A binder for this site on coenzyme PQQ synthesis protein D, from Thermodesulfobacteriota, had to cover nonpolar patches on helices, accommodate the charged side chains among them, and meet the backbone hydrogen-bonding groups of a strand. All structures and binding outcomes described here were computed, not measured.

Target sequence: MQQPQSKADALCAVPVPMPGIRATVSDQGLVRISHPATLKPWLARLLPASVALPLRTLELDAMGTFVWNNIDGTATVDDLAHQVAEHYSCLPAEAQQAVAMFIRQLGQRGILGLR

Starting minibinder, 74 residues: MSEKEREIREAIEIGEENARELEEEPFLGWSKEEREESARNLRRVISLLKSGNPLAEEYKRRYAPYGQGFRIRD

The two are predicted to dock like this:
């Protein structure tokens, strides 16, 4: 996944779900995301492209579910951070870093891309 | 274990993993100093949660949204 060049670029990026990502909602109202396991680049070069990787499942907590439900293909990372800060009444600077970290974690798993 | 107790335990677990990531892994645009300050705030919230301090929810909401996010269910 392409990495932003600065904090300003990271905040202006727009998260979008990667193709083939499936999300469900648990009995508790939390989003669950299934994604293929990711491989380190050197290991991926050793396997045939046809090898199916096992699925991994994440369950988002309340804040993660809130952020996920607000990813609409147009909201920037900064937009999502403002929504978190307003909804949870938390400090804007903490919301920025927390949402950026969350988006990075999902991106590292191949769940989100950045535009 | 009550639902509240389970939620607190899980918040601590998620918070500890996120604090470690802030301390150990750089990401673009956030300096080591910024990450370490946020990790300290998060660890303060974790300590309040572990002790059952009534202020933990206010501090969690205000200073350390990193204690929320996701849980791994592999």
């Amino acid at each position: 996944m392409q990495q932003p060049q600065s904090k300003a670029d990271a905040l202006c990026a727009v998260p979008v779900p990667m193709p083939g990502i499936r999300a469900t909602v648990s009995d508790q109202g939390l989003v669950r995301i299934s994604h293929p396991a990711t491989l380190k680049p050197w290991l991926a070069r050793l396997l045939p492209a046809s090898v199916a990787l096992p699925l991994r499942t994440l369950e988002l907590d309340a804040m993660g579910t809130f952020v996920w439900n607000n990813i609409d293909g147009t909201a920037t990372v900064d937009d999502l951070a403002h929504q978190v800060a307003e909804h949870y009444s938390c400090l804007p600077a903490e919301a920025q870093q927390a949402v950026a970290m969350f988006i990075r974690q999902l991106g590292q798993r191949g769940i989100l891309g950045l535009r | 274990m009550s639902e509240k107790e389970r939620e607190i335990r899980e918040a601590i677990e998620i918070g500890e993993e996120n604090a470690r990531e802030l301390e150990e892994e750089p990401f673009l645009g956030w300096s080591k100093e910024e990450r370490e300050e946020s990790a300290r705030n998060l660890r303060r919230v974790i300590s309040l949660l572990k002790s059952g301090n009534p202020l933990a929810e206010e501090y969690k909401r205000r200073y350390a949204p990193y204690g929320q996010g996701f849980r791994i269910r592999d």

The first variant carried L28W, in a binder loop where leucine rested against target Pro4 and Gln5. Against the target, the L28W form was predicted to perform far better than the starting design. Tryptophan contacted target Pro4, Ala10, Ala100, Ile103, Arg104 and Leu114, and its backbone hydrogen-bonded to that of Lys7. The large indole probably filled a space that leucine could not span. This became the current lead.

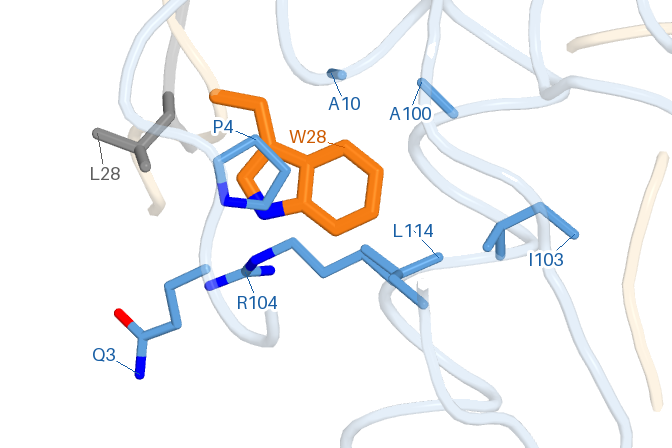
L28W, with the old side chain gray, the new one orange, and target residues including Pro4, Ile103 and Arg104 blue. These views use one predicted model apiece and draw its polar contacts as dashes; the text goes by what most predictions agree on, which may be fewer bonds.

G67L altered a glycine in the binder's third helix that only grazed target Asp61. This binder was predicted to bind more strongly than the current lead, and replaced it. Leucine found no stable partner, so any benefit was presumably indirect, perhaps through a firmer helix. Binder Arg61, Tyr66 and Phe70 gained hydrogen bonds to the target, although Asn18 and Glu21 lost contacts.

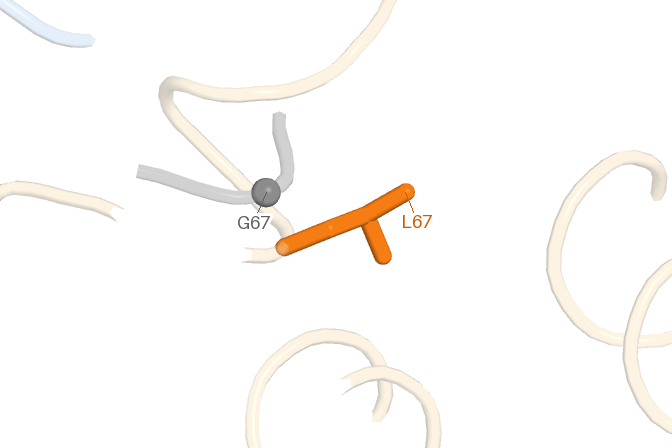
G67L, with the old binder overlaid on the new pose and no target residue near enough to draw.

In R62K+Q68M, the original arginine lay against target Leu91 and shared a backbone hydrogen bond with it, while the glutamine skimmed target Asp61. Together, these changes favored binding in the model, and both joined L28W and G67L in the current lead. Lys62 kept arginine's contacts, and Met68 settled among target Met63, Gly64, Val99 and Phe102. Binder Asn18 and Glu21 also recovered their contacts. Covering a nonpolar patch with methionine was a plausible cause, but neither change was made alone.

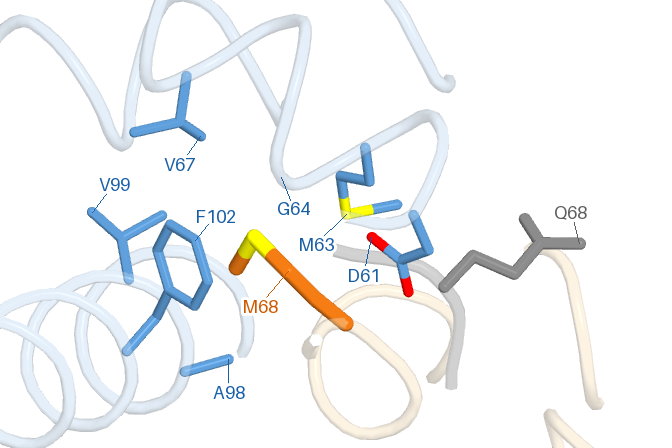
Q68M near target Met63, Val99 and Phe102, with the old binder overlaid on the new pose.

G69H added a side chain to a binder loop glycine whose backbone hydrogen-bonded to target Asp61. The mutant looked like a wash in the prediction and was not kept. Histidine preserved the backbone bonds and made its own bond to Asp61, but contacts lost by binder Tyr66 and Asp74 may have offset this.

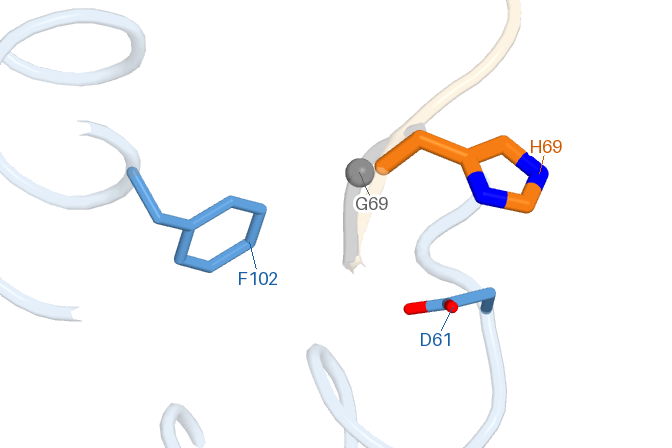
G69H beside target Asp61 and Phe102.

E21A+F27W changed two binder residues that touched target Met101. Glu21, in the first helix, also formed a salt bridge with target Arg104 and a hydrogen bond with Gln105, while loop residue Phe27 leaned on Ala100 and Arg104. This form was predicted to perform far worse than the current lead. Alanine lost both polar links, and tryptophan no longer contacted Ala100. Either change could have contributed.

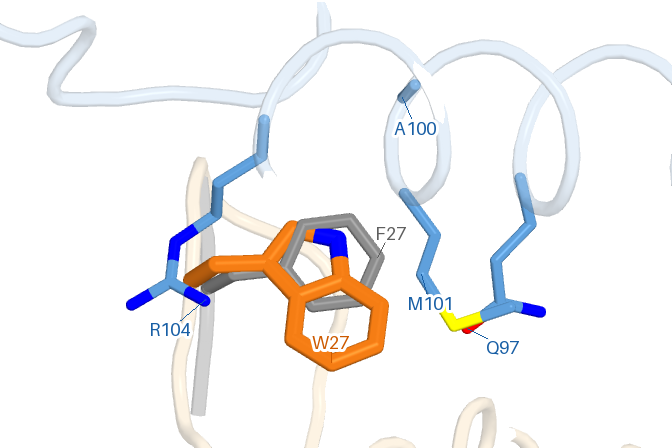
F27W with target Gln97, Ala100, Met101 and Arg104.

E21N alone replaced that glutamate, the partner of target Met101, Arg104 and Gln105, with a shorter, neutral amide. Computed binding was weaker than for the current lead. Asparagine hardly reached Met101 or Gln105, suggesting that length, charge or both mattered. Binder Glu25 took up a salt bridge with Arg104, apparently without making up the loss.

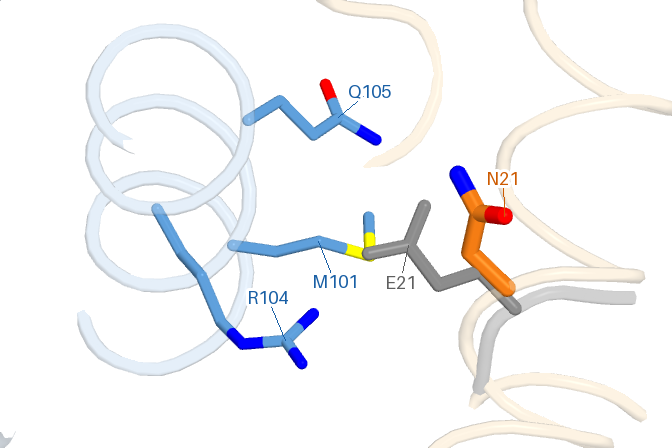
E21N facing target Met101, Arg104 and Gln105.

G69D returned to the binder glycine bonded through its backbone to target Asp61. The change strongly disfavored binding in the model. The backbone bonds disappeared, leaving only marginal contact with Asp61. Since histidine had been tolerated here, repulsion between carboxylates was a likelier explanation than size.

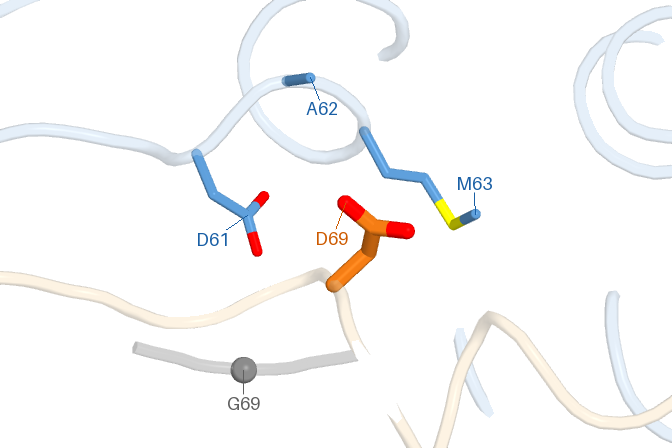
G69D near target Asp61, Ala62 and Met63, with the old binder overlaid on the new pose.

F27Y added a hydroxyl to the binder ring lying against target Ala100, Met101 and Arg104. As predicted, the mutant looked like a step backward. Like tryptophan, tyrosine kept Met101 and Arg104 but lost Ala100, so a larger, more polar ring may have seated less well.

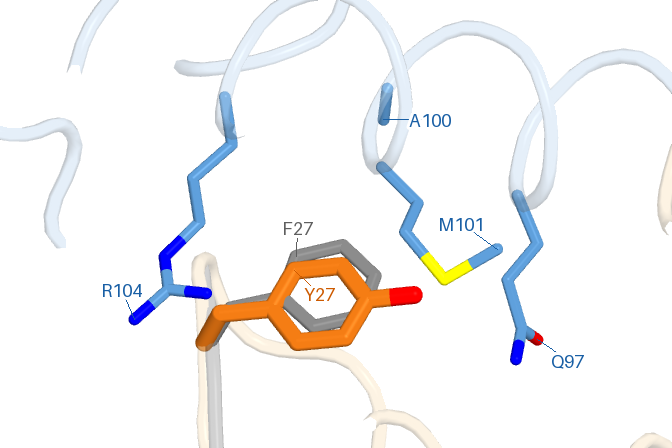
F27Y with target Gln97, Ala100, Met101 and Arg104.

E21Q+M68L neutralized the binder glutamate paired with target Arg104 and replaced the methionine nestled against target Met63, Gly64, Val99 and Phe102. In the model, this form performed far worse than the current lead. Gln21 held only a hydrogen bond to Arg104, and Leu68 retained methionine's partners except Gly64. Lost charge and a branched side chain were both possible causes, which this variant could not separate.

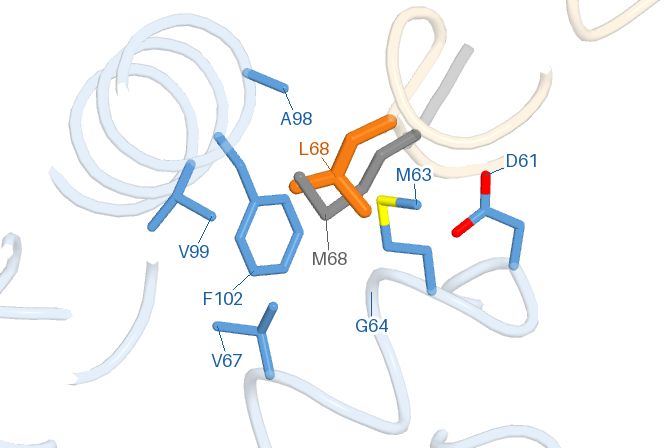
M68L among target Met63, Gly64, Val99 and Phe102.

M68F put an aromatic ring in place of the same methionine on the target's Met63, Val99 and Phe102 patch. This binder was expected to bind more weakly than the current lead. Phe68 left the patch and merely brushed target Asp61, while binder Phe70 picked up Met63 and Gly64. The rigid ring probably could not fit where a flexible chain had.

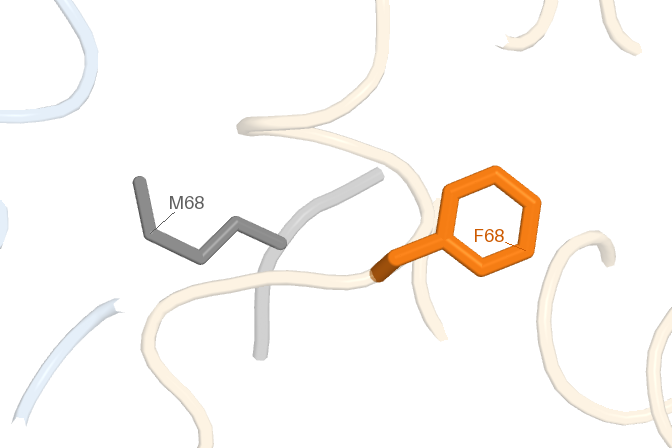
M68F, with the old binder overlaid on the new pose and no target residue near enough to draw.

E21S placed a small hydroxyl side chain where binder glutamate had reached target Met101, Arg104 and Gln105. The change disfavored predicted binding. Serine made only glancing contact with Met101 and Gln105, and binder Glu25 again paired with Arg104. As with asparagine, a short polar group seemed unable to stand in for a long acidic one.

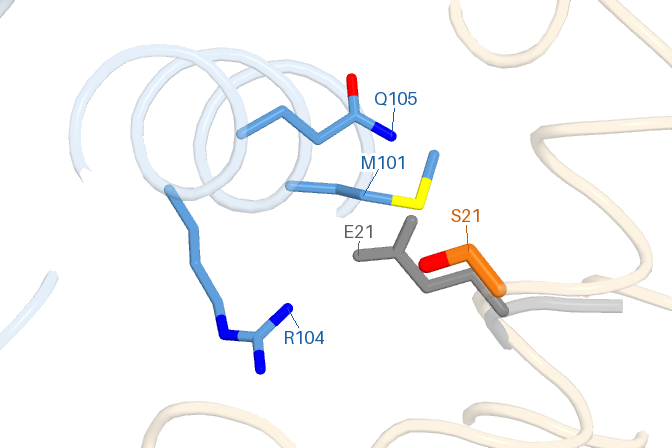
E21S facing target Met101, Arg104 and Gln105.

F70N changed a binder strand residue whose ring touched target Leu58, Leu60, Leu106 and Arg109. The modelled mutant looked like a setback. Asparagine stayed against Leu58 and Leu60 on the target's strand but missed Leu106 and Arg109 on its helix, probably being too small to bridge the two.

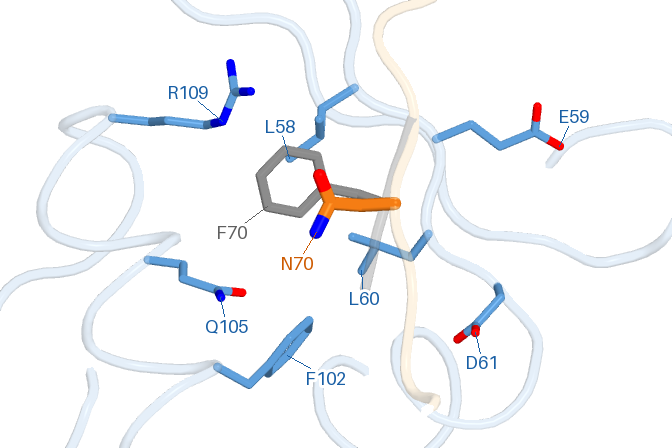
F70N near target Leu58, Leu60, Phe102 and Arg109.

D74I replaced the binder's terminal aspartate, which formed a salt bridge with target Arg56 and a hydrogen bond to the Thr57 backbone. This form was computed to perform worse than the current lead. Isoleucine made no lasting contact, presumably because a hydrocarbon side chain could supply neither interaction.

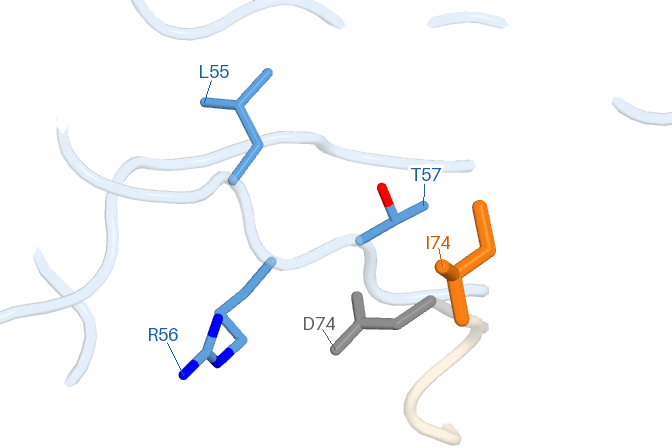
D74I beside target Leu55, Arg56 and Thr57.

N18Y+A64I enlarged two helical binder residues. Asn18 had touched target Met101 and hydrogen-bonded to Gln105, whereas Ala64 had scarcely met target Met63. The pair heavily disfavored binding in the prediction. Tyrosine kept Met101 but bonded to target Gln97 instead, isoleucine had no consistent partner, and binder Glu21 also lost its bond to Gln105. Leaving Gln105 may have been costly, though neither change was isolated.

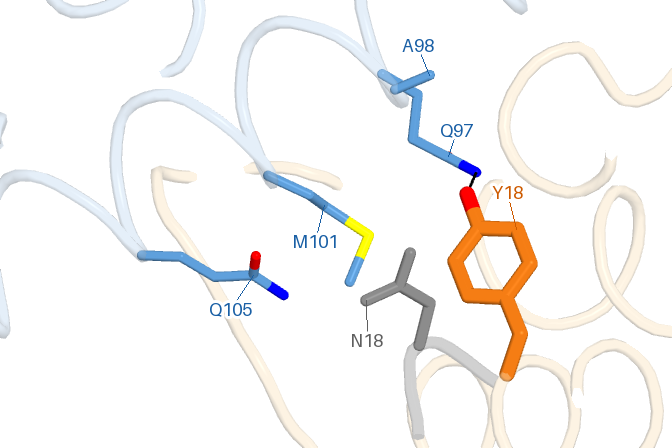
N18Y with target Gln97, Ala98, Met101 and Gln105.

N18R put a long cation in place of the binder asparagine contacting target Met101 and Gln105. Predicted binding was weaker than for the current lead. Arginine did not settle on the target, and binder Glu21 lost its salt bridge with target Arg104. Bulk or positive charge may have disturbed this polar cluster.

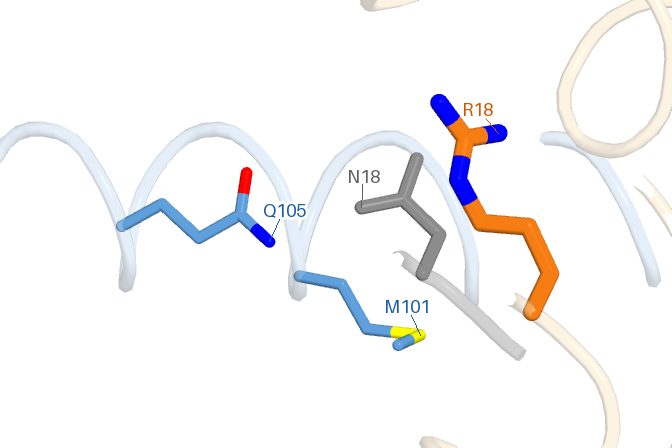
N18R near target Met101 and Gln105.

L22W+W28Y changed the binder leucine lying on target Gln97 and Met101, along with the tryptophan that spanned from target Gln3 and Pro4 to Ile103 and Leu114. In the model, this mutant looked like a large step backward. Trp22 kept only Gln97, and Tyr28 lost Ile103, Leu114 and the hydrogen bond to Gln3. Binder Asn18 and Glu21 also came off Met101. Poorer nonpolar coverage at either position could have been responsible.

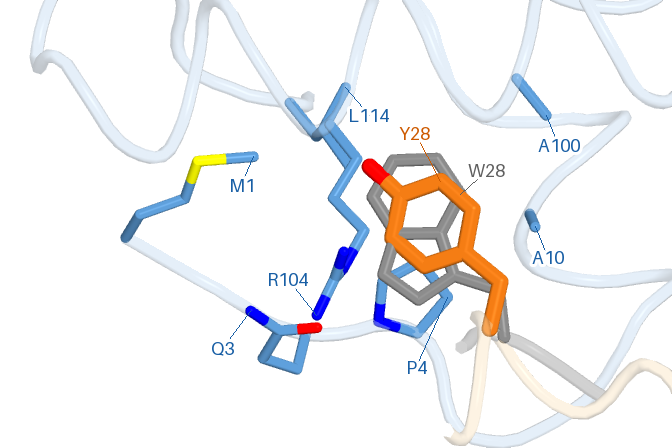
W28Y among target Pro4, Ala10, Ala100, Arg104 and Leu114.

F70L substituted a smaller nonpolar side chain for the binder ring touching target Leu58, Leu60, Leu106 and Arg109. This form was predicted to perform far worse than the current lead. Leucine retained only Leu58. Since polar asparagine had cost less, the ring's reach and shape probably mattered more than hydrophobicity alone.

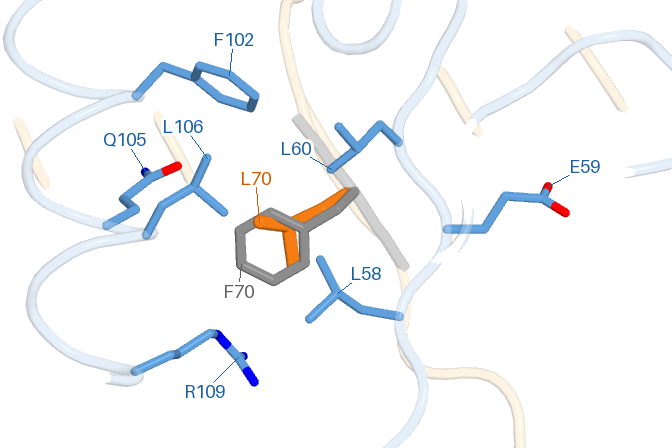
F70L near target Leu58, Leu60, Leu106 and Arg109.

The best design overall was L28W+R62K+G67L+Q68M. Its interface was modelled with confidence, and it was predicted to bind far better than the starting design.

Final sequence: MSEKEREIREAIEIGEENARELEEEPFWGWSKEEREESARNLRRVISLLKSGNPLAEEYKRKYAPYLMGFRIRD

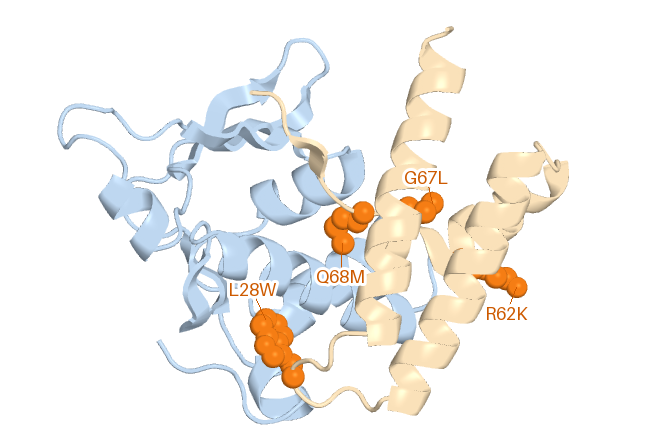
The final complex, with the target pale blue, the binder pale orange and the changed side chains as orange spheres.

The predictions favored nonpolar binder side chains matched in shape to each patch: tryptophan at 28 reaching target Ile103 and Leu114, flexible methionine at 68 against target Val99 and Phe102, and phenylalanine at both 27 and 70. Around these, they favored a long acid at 21 for target Arg104, a small amide at 18 for target Gln105, and aspartate at 74 for target Arg56. Leucine was preferred to glycine at binder position 67 despite lacking a stable contact, and the backbone at 69, 71 and 73 paired with target Asp61, Glu59 and Thr57. The predictions argued against an acid at binder position 69, short neutral residues at 21, smaller side chains at 70 and isoleucine at 74, as well as against enlarging 18, 27 or 68.